Student: The target is a bacterial lipoyl-binding domain-containing protein, or possibly one domain of it: MGRRAPALPHGELPIKAPISGLIVKVLVEPGDTVEDGQPLVILEAMKMENEIRSLRSGVVKSVTIAAGKRVEQNEVLVVLE

The starting binder is a nanobody: QVQLQESGGGLVQAGGSLRLSCAVSGSGYSIRAADWYRQAPGKQRELVASLGADGATDYADSVKGRFTITRDNAKNTVYLQMNSLKPEDTAVYYCHAYILNVIFRRLLDGYWGQGTQVTVSS

The predicted pose of the binder on its target:
């Protein structure tokens, strides 16, 4: 519940895997500023590569995954601040 | 204004080697992540090699063991070393890269180069 964070309505925002799959490529590092819709991670699921995009403009606080890692649905990939 | 420039293409005999370069134009930019694609006449563009922000690499099966993607951060350039070239490798090679504005540390969308021709004669 990040609604009470000082940055209205944004606190930290986890960007999560929409489906289980394999992390193929990481496109960002902590400290990078990204715009809404910016691809952050490439995830292979159902034999298709999917771009996992930022849900808003912000700064990458952390990247919690690496290429070669399998992730489950709703697993946090990137945290924006 | 920001552009990627490929170089290093040309004509080479089968079994030979080439090294392609991909550099971002202008000061104040760097390459965060990159891919090499290729497109032969009449075929769809295909991914050949990729390099992530974390340094992880991956390759198409057709080039694995022969091609190597690397990055030189000091020169702000991504390379594709192509060894043991075959006529089937003949294509236009394209760099695709995600560019960072280093002054503001702002990641820009991906950019495509204009391509460089590689021709491998038998």
């Amino acid at each position: 519940m990040g609604r009470r964070a000082p940055a209205l309505p944004h606190g930290e925002l986890p960007i999560k895997a929409p489906i289980s799959g394999l992390i193929v490529k990481v496109l960002v590092e902590p400290g990078d500023t990204v715009e809404d819709g910016q691809p952050l991670v490439i995830l292979e699921a159902m034999k298709m590569e999917n771009e996992i995009r930022s849900l808003r403009s912000g700064v990458v606080k952390s990247v919690t995954i690496a290429a070669g890692k399998r992730v489950e649905q709703n697993e946090v990939l990137v945290v924006l601040e | 204004q920001v552009q990627l420039q490929e170089s290093g293409g040309g004509l080479v005999q089968a079994g030979g080697s080439l090294r392609l370069s991909c550099a971002v134009s202008g000061s104040g930019y760097s390459i965060r992540a990159a891919d090499w694609y290729r497109q032969a006449p009449g075929k769809q563009r295909e991914l050949v090699a990729s390099l992530g922000a974390d340094g992880a690499t991956d390759y198409a099966d057709s080039v694995k063991g022969r091609f190597t993607i690397t990055r030189d951060n000091a020169k702000n350039t991504v390379y594709l070393q192509m060894n043991s070239l075959k006529p089937e490798d003949t294509a236009v090679y394209y760099c695709h890269a995600y560019i960072l504005n280093v002054i503001f540390r702002r990641l820009l969308d991906g950019y495509w180069g204009q391509g460089t021709q590689v021709t491998v004669s038998s």

How does it sit?

Tutor: All the structures and binding effects here are computed, not measured. Numbering runs sequentially along each chain, without an antibody scheme.

In CDR1, the binder's Arg32 forms salt bridges with target Glu29 and Asp32, while Ala34 and Asp35 engage target Lys25. In CDR2, Ala53 pairs backbone to backbone with target Val26. In CDR3, Arg105 and Leu107 do likewise with target Thr33, and Tyr98 rests against target Leu27.

Student: What does methionine in place of the binder's Asp54 do?

Tutor: This CDR2 aspartate lies against target Val26 and hydrogen-bonds to the backbone of Ala67. The change is predicted to weaken binding. Methionine touches target Val26, Glu29 and Val63, but the wider packing apparently fails to repay the lost hydrogen bond.

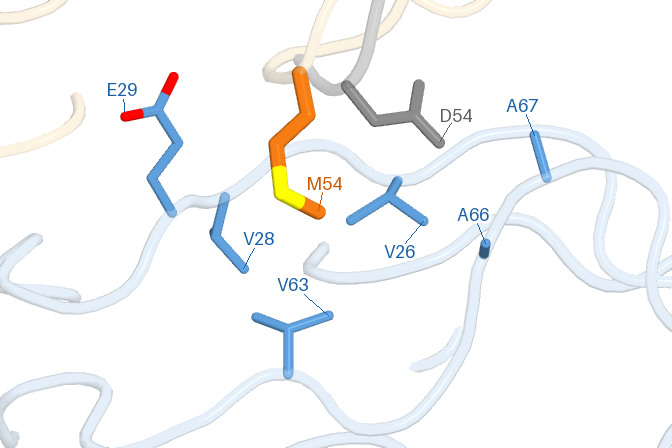
Methionine (orange) in place of Asp54 (gray), with target residues including Val26, Glu29, Val63 and Ala67 in blue. Throughout, dashed lines are the polar contacts of just the one model drawn; the text counts only contacts that most of the models share.

Student: And glycine in place of the binder's Leu51?

Tutor: Leu51, in CDR2, only grazes target Lys25. The variant is a poorer predicted binder. Glycine keeps that faint contact, so the cost may lie in a looser, less supported CDR2.

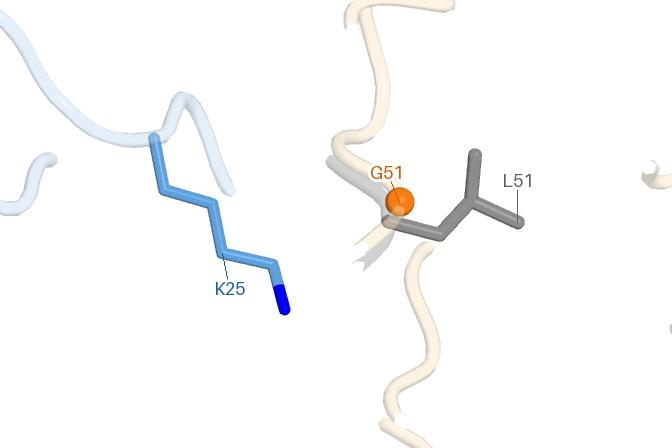
Glycine in place of Leu51, beside target Lys25.

Student: What about asparagine in place of Arg106 in CDR3?

Tutor: Arg106 rests against target Thr33. Predicted affinity decreases sharply, and the binder can no longer be placed reliably. Asparagine may lack the reach or charge that suits this acidic stretch of the target.

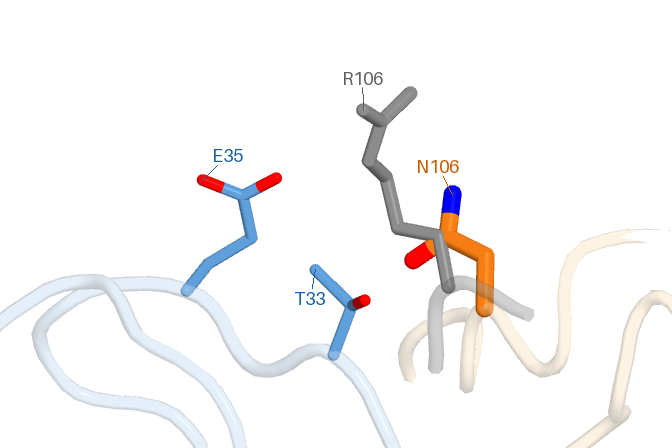
Asparagine in place of Arg106, with target Thr33 and Glu35.

Student: Back in CDR2, how does isoleucine in place of Leu51 fare?

Tutor: The leucine, again, just brushes target Lys25. Predicted affinity is essentially unchanged, so the change is not kept. Isoleucine makes the same light contact and probably preserves the hydrophobic bulk that glycine removes.

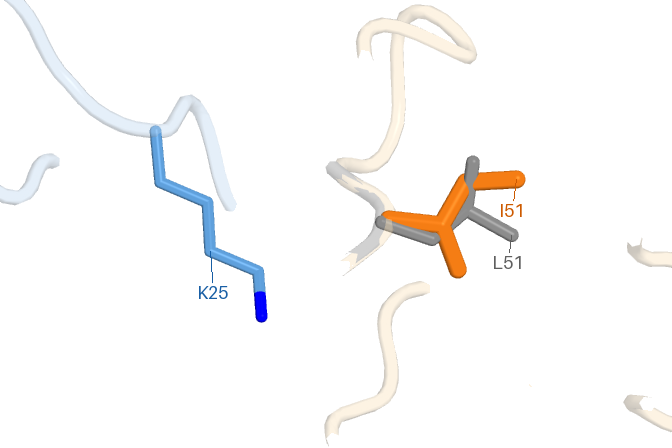
Isoleucine in place of Leu51, beside target Lys25.

Student: Next door, what about glutamine in place of Gly52?

Tutor: This glycine lightly touches target Lys25 and Val26. The change is predicted to diminish binding greatly. No dependable arrangement emerges; perhaps a side chain here crowds the backbone pairing made by the binder's Ala53.

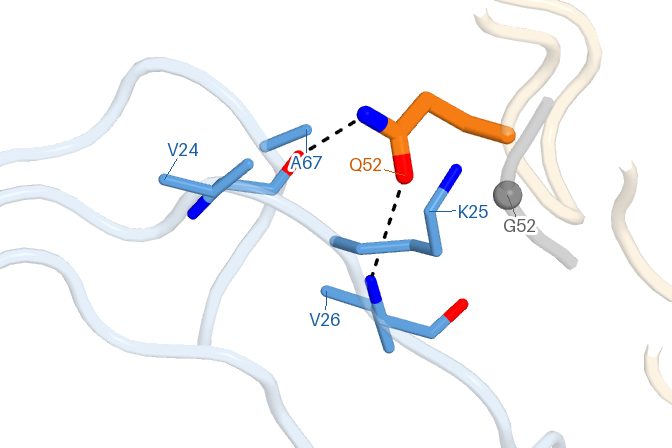
Glutamine in place of Gly52, with target Val24, Lys25, Val26 and Ala67.

Student: And tryptophan in place of the binder's Ser50?

Tutor: Ser50, also in CDR2, sits against target Lys25. The variant scores below the running best in predicted binding. Its position on the target is uncertain, but the large ring plausibly leaves too little room for the lysine.

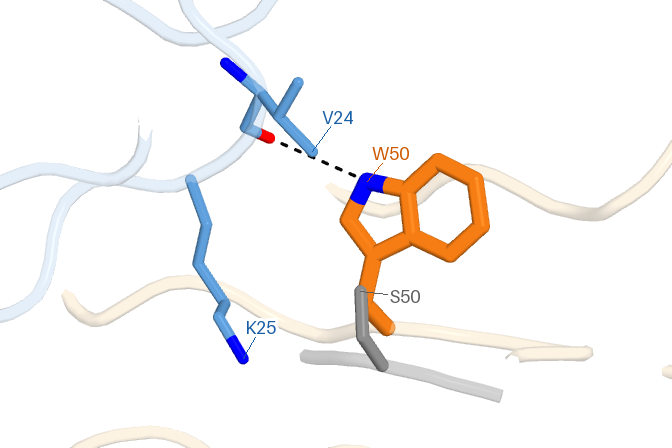
Tryptophan in place of Ser50, with target Val24 and Lys25.

Student: What happens with valine in place of Arg105 in CDR3?

Tutor: Arg105 lies along target Gly31 and Asp32, forms a salt bridge with Asp32, and hydrogen-bonds to the backbones of Pro30 and Gly31. Its own backbone bonds to target Thr33. Valine gives a far poorer predicted binder, with no trustworthy placement. A short hydrocarbon side chain supplies neither charge nor hydrogen bonds, which likely explains the loss.

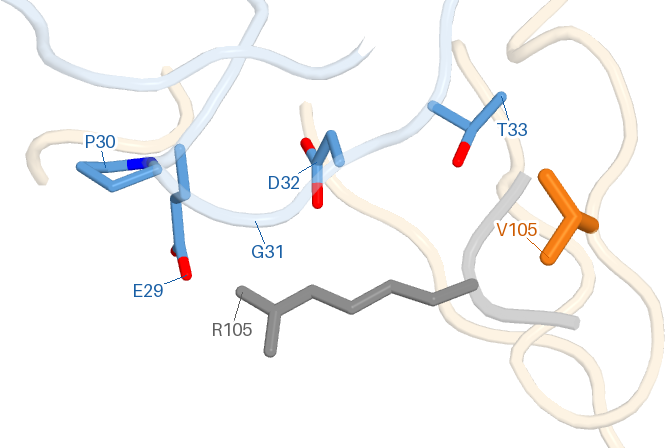
Valine in place of Arg105, laid onto the earlier design's pose, with target Glu29 through Thr33.

Student: How about proline in place of the binder's Arg106?

Tutor: That replaces the side chain lying on target Thr33, and it is predicted to weaken binding severely. The new contacts cannot be read with confidence. Besides removing the charge, proline might distort the backbone between the two binder residues that pair with Thr33.

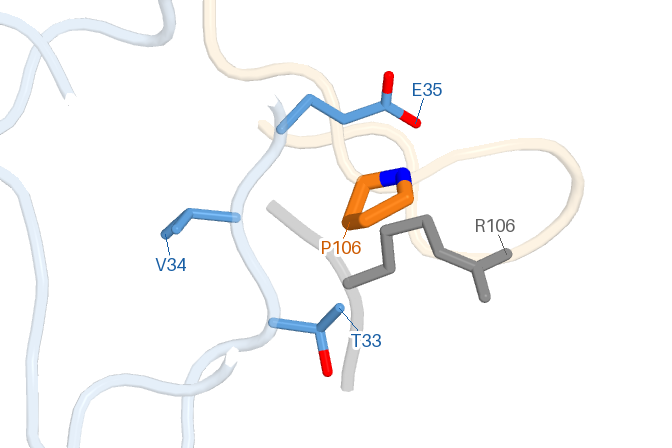
Proline in place of Arg106, with target Thr33, Val34 and Glu35.

Student: And serine in place of Arg106?

Tutor: The same contact with target Thr33 is involved. Predicted affinity again decreases steeply, and the complex is poorly defined. Since asparagine, proline and serine all fare alike, the simplest inference is that arginine's length or charge matters. The starting design is still the running best.

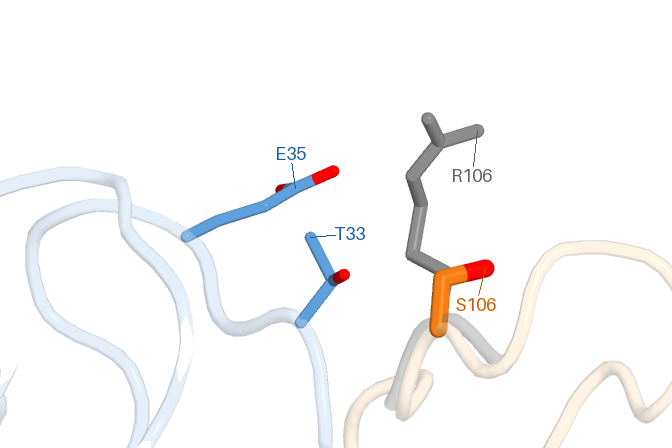
Serine in place of Arg106, with target Thr33 and Glu35.

Student: Further along CDR3, what does lysine in place of Asp109 do?

Tutor: Asp109 skims target Gln38 and Pro39. The change is predicted to strengthen binding, and this variant becomes the running best. Lysine merely grazes Gln38, so direct contacts don't explain the gain. Trading a negative charge for a positive one may suit a surface carrying Glu29, Asp32 and Glu35, since charges interact without touching.

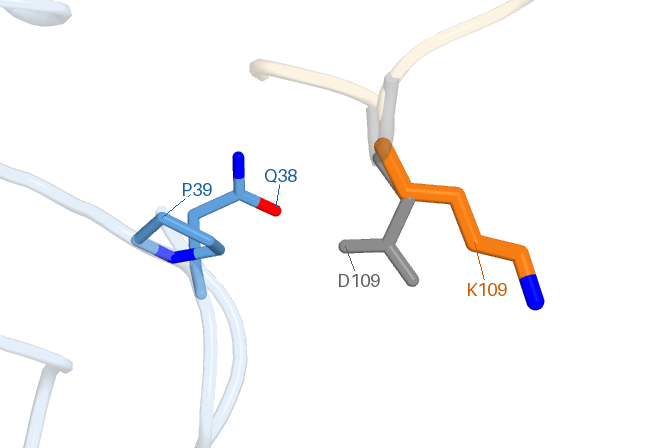
Lysine in place of Asp109, with target Gln38 and Pro39.

Student: With Lys109 carried forward, what about tyrosine in place of the binder's Leu100?

Tutor: This CDR3 leucine has only a marginal contact with target Asp32. The variant is a much poorer predicted binder, and how it docks is unclear. The larger ring may disturb the loop near the salt bridges to Asp32.

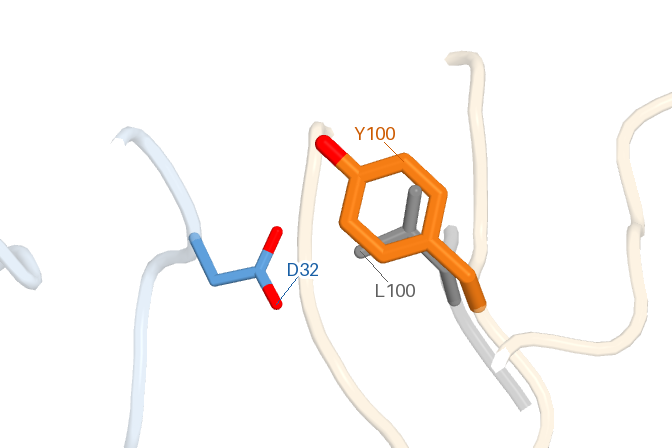
Tyrosine in place of Leu100, beside target Asp32.

Student: And proline in place of Ala34 in CDR1?

Tutor: Ala34 hydrogen-bonds through its backbone to target Lys25. Predicted affinity increases, so Pro34 joins Lys109 in the running best. Proline keeps that bond. The binder's Ala33 gains its own backbone bond to Lys25 and packing against target Leu27, and Ala53 gains packing against target Val26, though Arg106 stops resting on target Thr33. Proline's ring restricts the backbone, and it probably holds CDR1 in a shape that fits here.

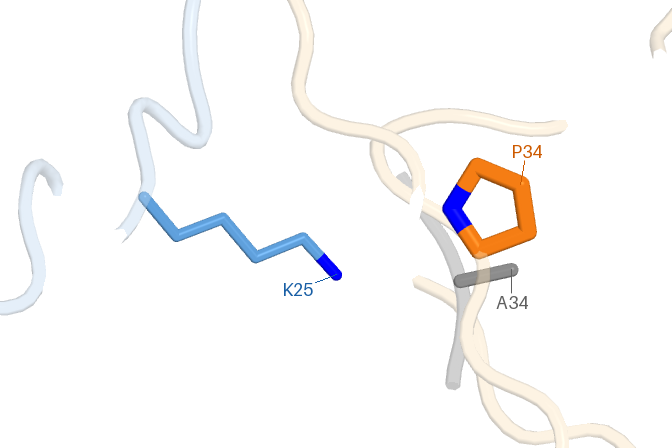
Proline in place of Ala34, beside target Lys25.

Student: On that design, what does lysine in place of Asp35 do?

Tutor: Asp35, in CDR1, forms a salt bridge with target Lys25. The change is predicted to diminish binding drastically, leaving no convincing bound arrangement. It likely turns attraction into repulsion: even on a largely acidic site, the nearest partner can decide which charge fits.

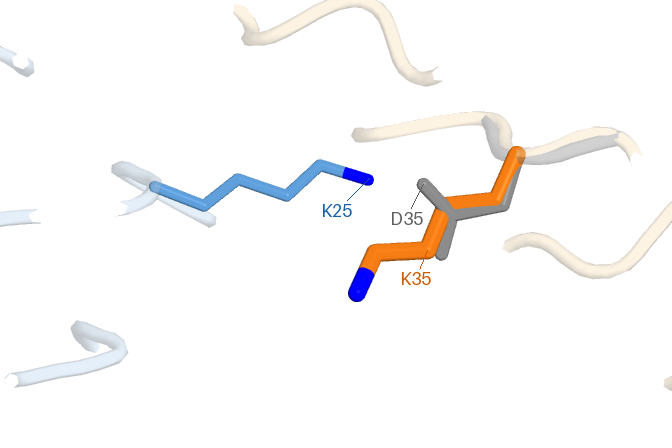
Lysine in place of Asp35, laid onto the earlier design's pose, beside target Lys25.

Student: What about histidine in place of the binder's Ala33?

Tutor: Ala33 now bonds to target Lys25 through its backbone and nestles against Leu27. In predicted binding, the variant scores far below the running best. Its contacts are uncertain, but a ring may not fit where a methyl group does.

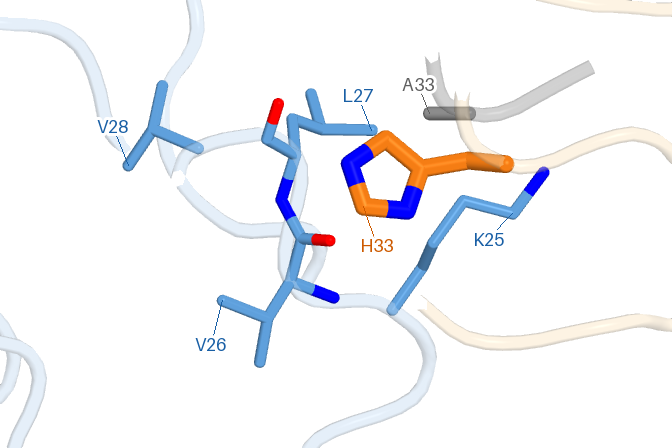
Histidine in place of Ala33, with target Lys25 through Val28.

Student: And arginine in place of the binder's Pro34?

Tutor: Pro34 makes a backbone bond to target Lys25. Predicted affinity decreases greatly, and no reliable model of the complex results. Arginine gives up proline's rigidity, but alanine lacks that too, so bulk or positive charge near Lys25 probably adds to the cost.

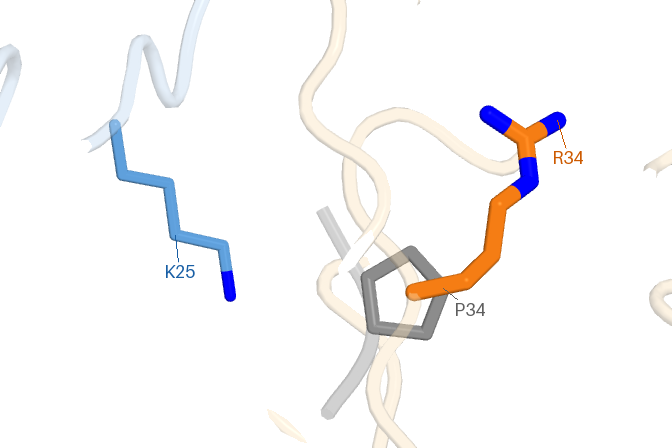
Arginine in place of Pro34, beside target Lys25.

Student: How does histidine in place of the binder's Leu100 fare?

Tutor: The leucine hardly reaches target Asp32. The change is predicted to weaken binding substantially. Histidine makes an equally faint contact, but the binder's Arg105 loses the salt bridges it has in the running best, to target Glu29 and Asp32, along with its bond to the Pro30 backbone. The binder's Arg106 gains packing against target Thr33 and Glu35, apparently too little to compensate. Together with the tyrosine trial, this suggests that leucine helps position CDR3.

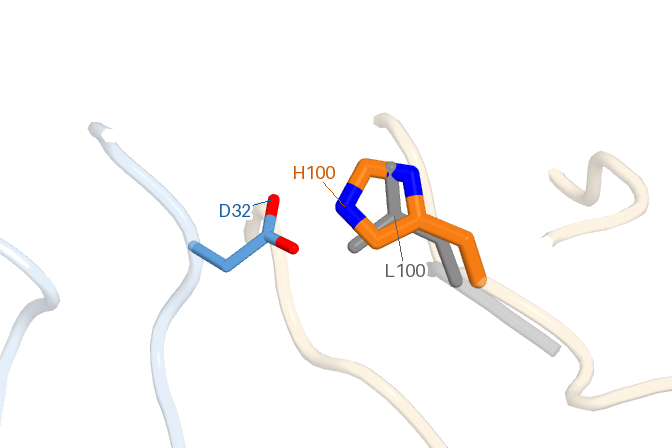
Histidine in place of Leu100, beside target Asp32.

Student: Which design comes out best overall?

Tutor: The one with proline in place of Ala34 and lysine in place of Asp109. It is a far better predicted binder than the start, and its interface is modelled with confidence.

Its sequence is: QVQLQESGGGLVQAGGSLRLSCAVSGSGYSIRAPDWYRQAPGKQRELVASLGADGATDYADSVKGRFTITRDNAKNTVYLQMNSLKPEDTAVYYCHAYILNVIFRRLLKGYWGQGTQVTVSS

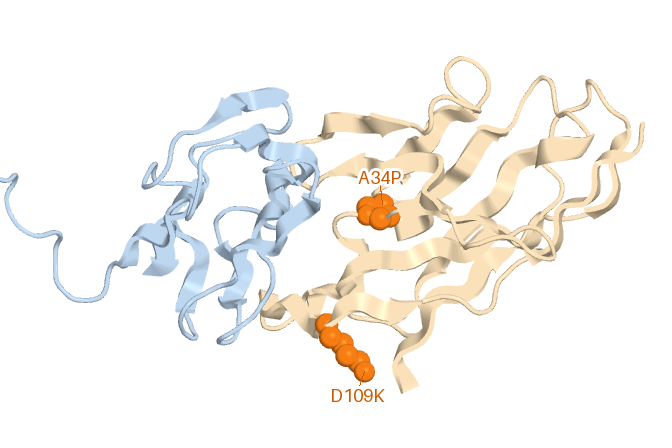
The whole final complex, with the target pale blue, the binder pale orange, and the Pro34 and Lys109 side chains as orange spheres.

Student: So what does this target want from a binder?

Tutor: The predictions favor a close fit around target Lys25 to Val28. That means an acidic residue at binder position 35, backbone hydrogen bonds from a small Ala33 and a rigid Pro34, and compact residues at 50, 52 and 53. Aspartate is preferred to methionine at 54, and leucine or isoleucine serves at 51.

Along the target's acidic stretch, they favor long, positive side chains. The binder's Arg32 and Arg105 pair with target Glu29 and Asp32, and in the final design Arg106 pairs with target Glu35. The backbones of Arg105 and Leu107 hold target Thr33, and lysine is preferred to aspartate at the binder's peripheral position 109.

They disfavor bulk or positive charge beside target Lys25, shorter neutral replacements for binder Arg105 or Arg106, glycine at 51, and polar rings at 100. Those last two positions scarcely touch the target, yet they seem to support the loops that do.